User: What chemical problem does this site on a gammaproteobacterial acetyltransferase pose for a minibinder?

Target: MTGLTRENPTTIAYVVKCYLSNAISTLELQTWAADVAGSGAAHPDYLLDLTTFDAPRFHVYEALGFSPSRTFSAEENDAIYGIAYLRDREVYESVDKARALQALRQNPSVRT

Starting binder: MGIKVFSVEPFNESIGEADIYIEYEGKEYLVRLRLRPGDEYAKVLIFNPEQLKTAIERNFGFRASEVRRLSPEAVLRILEKVEEVLAQ

Reply: The binder must cover exposed aromatic rings while accommodating the charges around them. Target F58 and Y61 lie on a helix and Y92 on a loop, with K17, E62 and E93 nearby. The starting binder meets them mostly with its strands. All structures and binding effects here are computed estimates that only experiments could confirm.

User: What does the first trial, P49A in a binder loop, do?

Reply: Predicted affinity rises. Proline makes no steady contact, whereas alanine packs against target F58, and binder L52 gains target V91. Removing proline's constraint may let the loop settle closer. This becomes the working design.

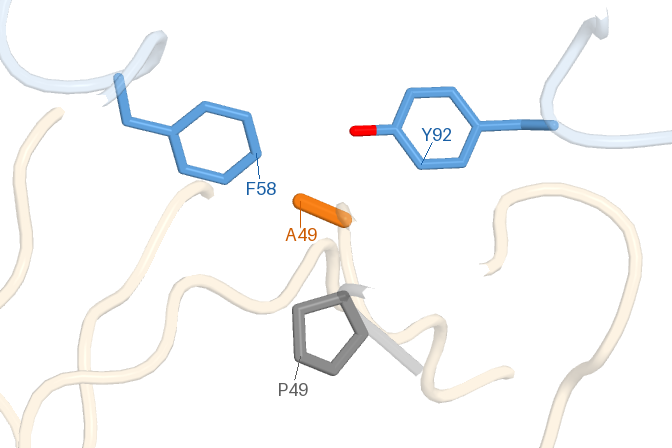
P49A near target F58 and Y92, with the old side chain gray, the new one orange and target residues blue. Each close-up shows one of several predicted models, with close polar atoms joined by dashes; the text follows the consensus of the predictions, so the two can differ.

User: And F6Y with E28I, in the first and third strands?

Reply: The pair comes out far behind in the prediction, with no reliable pose. F6 normally lies against target F58, H59, Y61 and E62, while E28 hydrogen-bonds to the backbone of target R57 and F58. Isoleucine's side chain cannot make those bonds, but this trial cannot apportion blame.

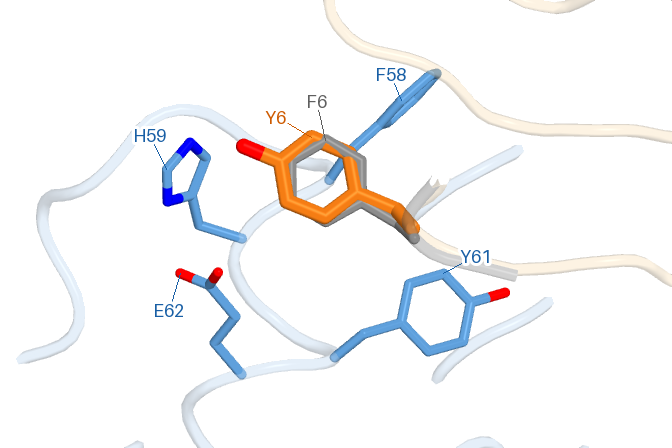
F6Y laid onto the earlier pose, beside target F58, H59, Y61 and E62.

User: What about E23G, in the second strand?

Reply: It is strongly disfavored by the calculation, and the binder cannot be placed confidently. Glycine gives up a hydrogen bond to target H59, and its flexibility may also destabilize the strand.

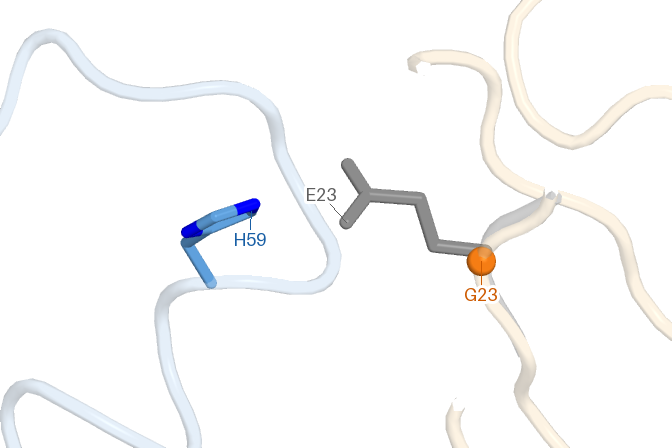
E23G laid onto the earlier pose, beside target H59.

User: How do S7A and L52P fare?

Reply: Predicted affinity is about level, so neither is kept. Alanine touches target Y61 as serine does. In the fifth strand, proline retains target V91 and Y92 but trades N22 for E90 and a backbone hydrogen bond with E93.

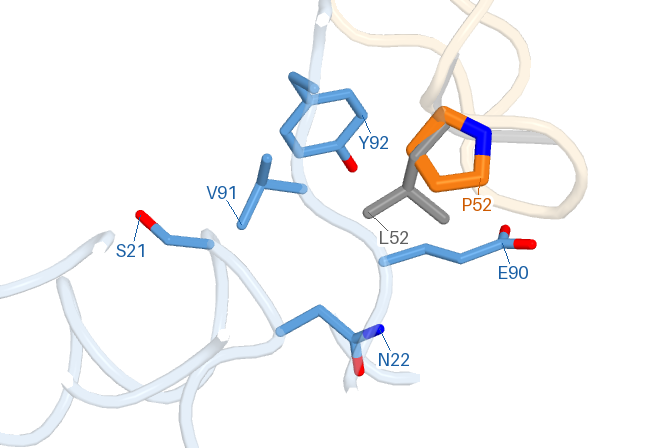
L52P among target S21, N22, E90, V91 and Y92.

User: And Y21W with L52D?

Reply: Predicted affinity falls. In the second strand, tryptophan keeps target L20 and F58 but exchanges Y61 for Y92. Aspartate loses leucine's packing and only grazes target E90, another acid. Either substitution could be responsible.

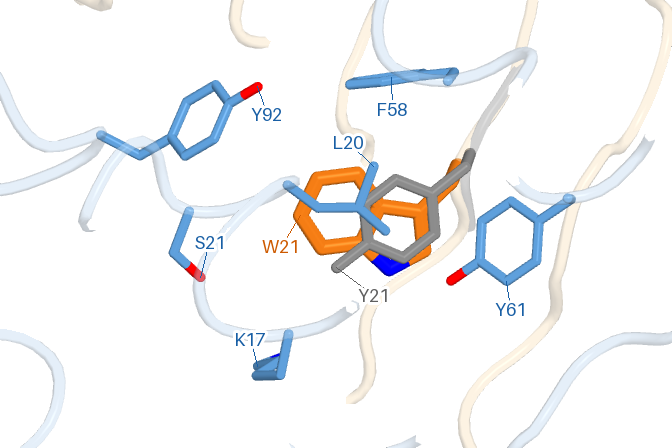
Y21W near target L20, F58, Y61 and Y92.

User: What happens with I15M and F47D?

Reply: Together they are expected to hurt badly, and no dependable pose emerges. Loop residue I15 ordinarily rests on target N77, and F47, in the fourth strand, on target Y92. Replacing a ring with an acid near target E93 is a plausible cause, though methionine may contribute.

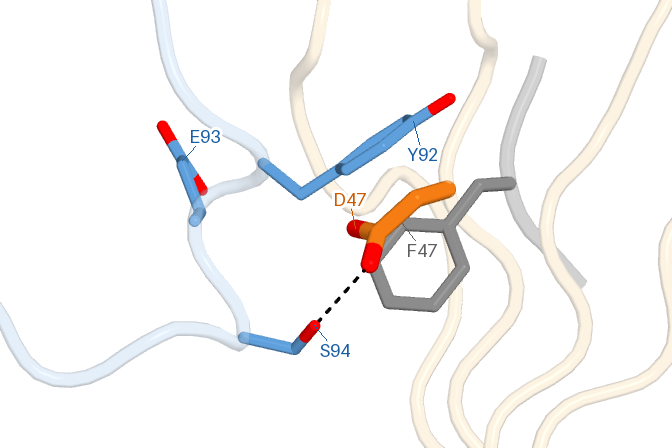
F47D beside target Y92, E93 and S94.

User: How about S14Y with L52F?

Reply: This pair comes out ahead in the prediction and enters the working design. Serine only skims the target from its loop, while tyrosine packs against target T71 and S73. Phenylalanine covers target N22, V91 and Y92, as leucine did. Either larger side chain may help. Binder E23 loses its bond to target H59, suggesting that this bond alone does not explain the glycine result.

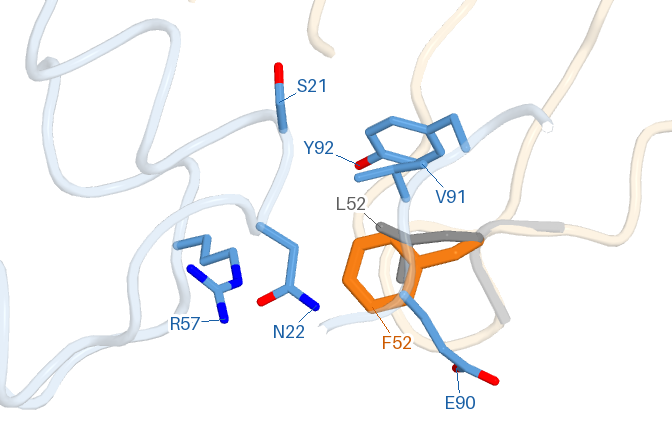
L52F near target N22, R57, V91 and Y92.

User: What does F6L do?

Reply: Predicted affinity decreases sharply, leaving no trustworthy pose. Leucine is also hydrophobic, but probably cannot reproduce a flat ring's fit against target F58, H59, Y61 and E62.

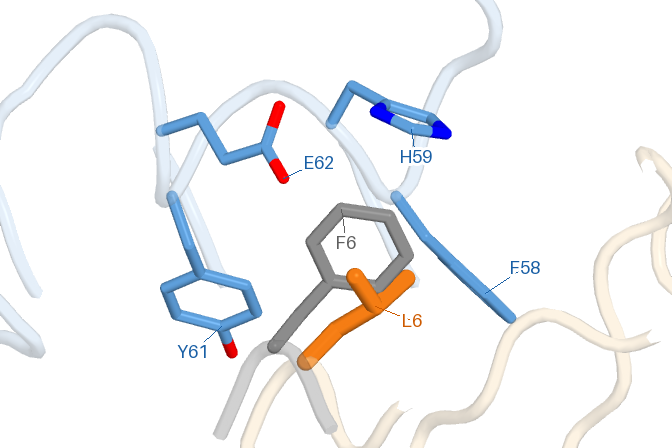
F6L beside target F58, H59, Y61 and E62.

User: And F52R?

Reply: The calculation shows no real preference, so phenylalanine stays. Arginine keeps target N22, V91 and Y92 and adds E90, but approaches the positive R57. Added contact and repulsion may cancel.

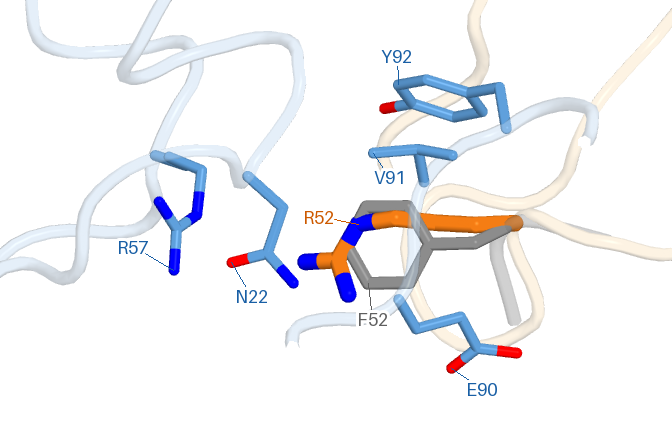
F52R among target N22, R57, E90, V91 and Y92.

User: What about F52P?

Reply: It is disfavored by the calculation. Proline again gains target E90 and the backbone bond to E93 while losing N22, and binder F6 slips off target E62. Its earlier neutral result was against leucine and included S7A, so the comparisons differ.

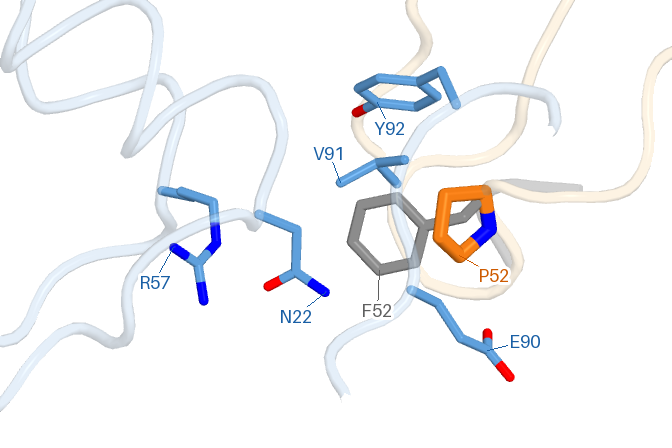
F52P among target N22, R57, E90, V91 and Y92.

User: How do the neighbors F47N and N48L fare?

Reply: Predicted affinity falls steeply, and the pose becomes uncertain. N48 hardly reaches target Y92, whereas F47 lies against Y92 and E93. Losing that ring is the likelier cause, although it is not tested alone.

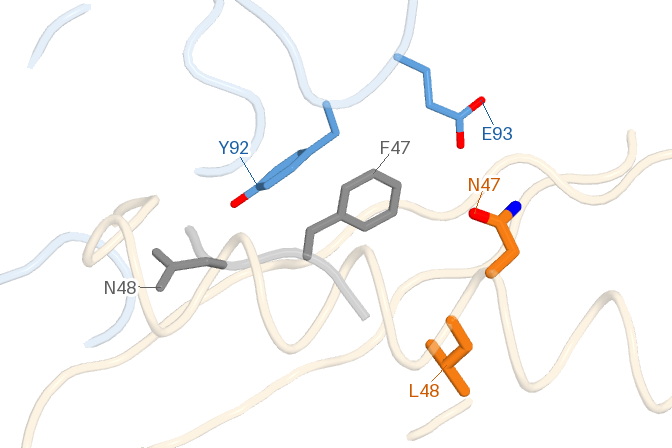
F47N and N48L laid onto the earlier pose, beside target Y92 and E93.

User: And E28S?

Reply: This substitution is expected to hurt. Serine still touches target F58 but loses P56 and the hydrogen bonds to the R57 and F58 backbone, presumably because it is too short. Binder E23 regains target H59 without making up the difference.

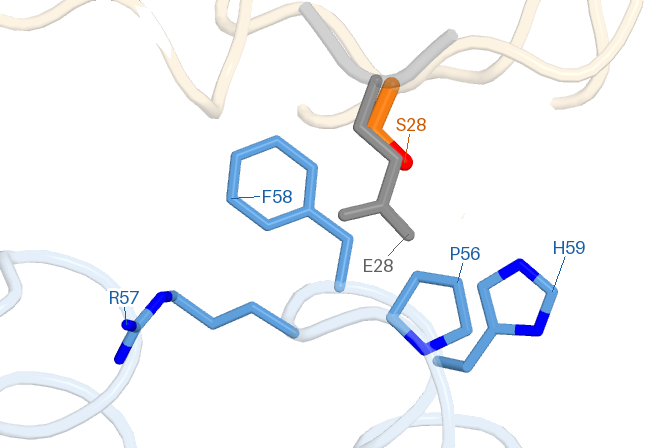
E28S near target P56, R57, F58 and H59.

User: What about Y29F with L45I, in the third and fourth strands?

Reply: Predicted affinity increases, and both join the working design. Before and after, position 29 just brushes target F58, and position 45 target E93. Binder F52 even loses target V91, so the contacts do not explain the gain.

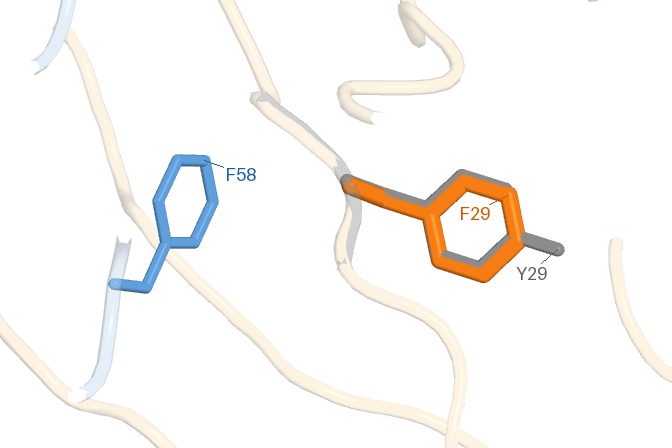
Y29F near target F58.

User: What if D19S accompanies E28S?

Reply: That variant lands far behind in the prediction. Position 28 loses its backbone bonds again, and serine at 19, in the second strand, gives up a salt bridge to target K17. The drop exceeds that for E28S alone, suggesting the bridge matters, though the working design has changed in between.

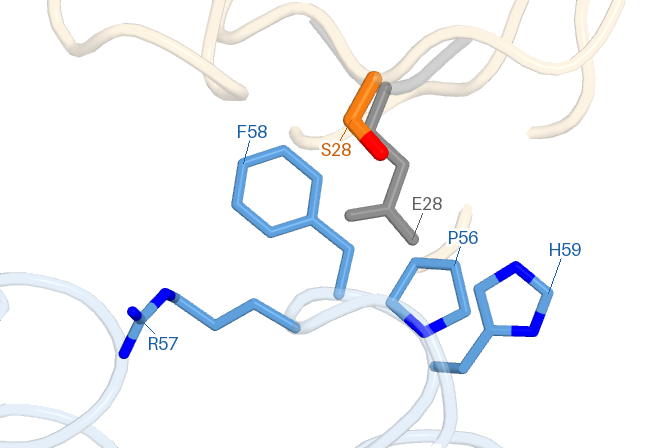
E28S beside target P56, R57, F58 and H59.

User: And P10T with E28Y?

Reply: The calculation heavily disfavors them and finds no convincing pose. Loop residue P10 has only glancing contact with target S69. Tyrosine may be unable to reproduce glutamate's hydrogen bonds to the target backbone, but the loop could also suffer from losing proline.

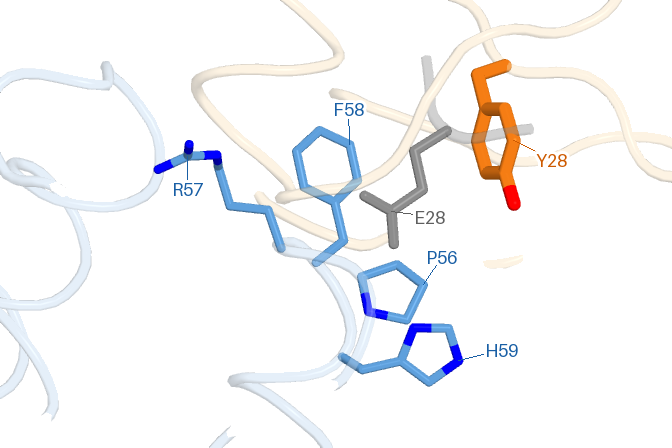
E28Y laid onto the earlier pose, beside target P56, R57, F58 and H59.

User: How does F6Y fare with I22T?

Reply: They are favored by the calculation, and the working design takes both. Tyrosine preserves phenylalanine's packing and its backbone bond to target S67, and adds a hydrogen bond to target H59. Position 22, in the second strand, remains marginal to target F58. The new bond is a plausible but unisolated cause, and E28I now looks the likelier problem in the earlier F6Y pair.

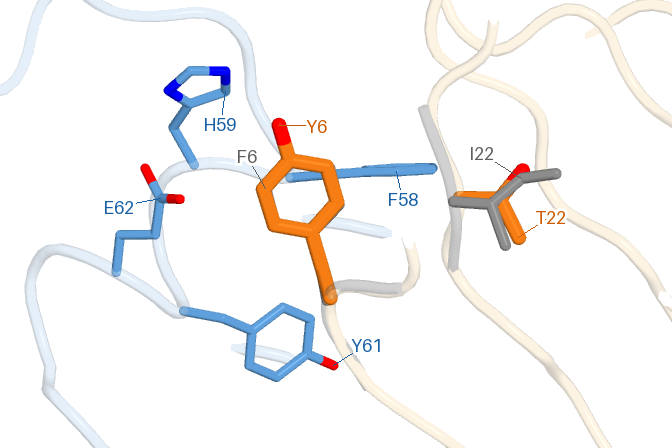
F6Y and I22T near target F58, H59, Y61 and E62.

User: What about Y6L with K53D?

Reply: Predicted affinity falls a long way. Leucine retains only target F58, echoing the poor F6L result. Aspartate replaces a lightly touching lysine and puts negative charge near target E90, which may add to the loss.

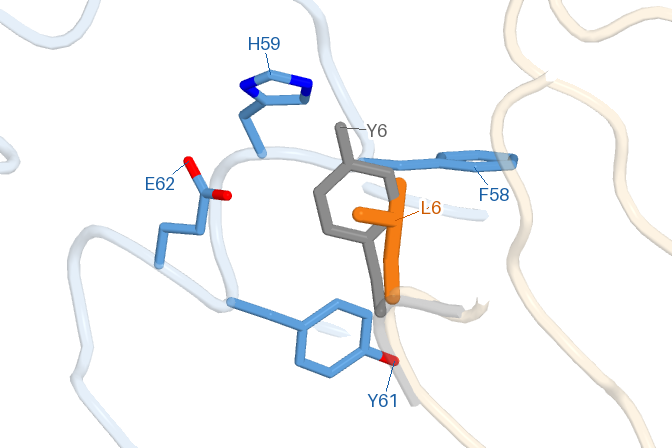
Y6L beside target F58, H59, Y61 and E62.

User: Which design is best overall?

Reply: The one carrying F6Y, S14Y, I22T, Y29F, L45I, P49A and L52F comes out far ahead of the start in the prediction, with a confidently modelled interface.

Final binder: MGIKVYSVEPFNEYIGEADIYTEYEGKEFLVRLRLRPGDEYAKVIIFNAEQFKTAIERNFGFRASEVRRLSPEAVLRILEKVEEVLAQ

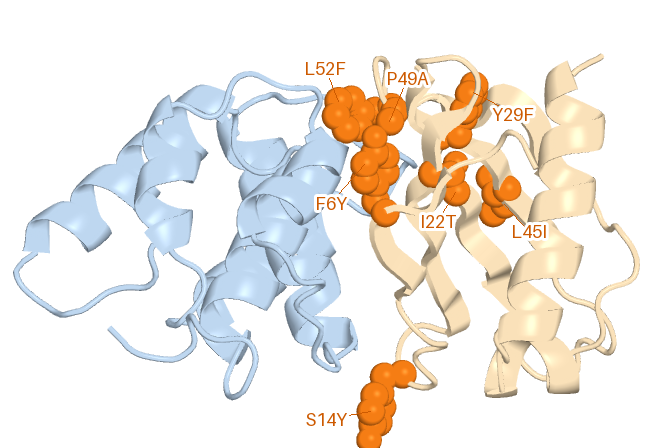
The final complex, with the target pale blue, the binder pale orange and side chains that differ from the start as orange spheres.

User: What does this target want from a binder?

Reply: The predictions favor an aromatic ring at binder position 6 against target F58, H59, Y61 and E62, with tyrosine also able to hydrogen-bond to H59. They favor glutamate at 28 to reach the backbone of target R57 and F58, and alanine over proline at 49 beside F58.

Paired trials give more tentative support for F47 against target Y92, Y21 against L20, F58 and Y61, Y14 against T71, and D19 opposite K17. Position 52 accepts phenylalanine or arginine about equally.

The calculation disfavors leucine at 6, glycine at 23, serine at 28 and proline in place of F52. Aspartate at 47, 52 or 53, near the target's acidic E90 and E93, also looks best avoided, though each appears only alongside another substitution.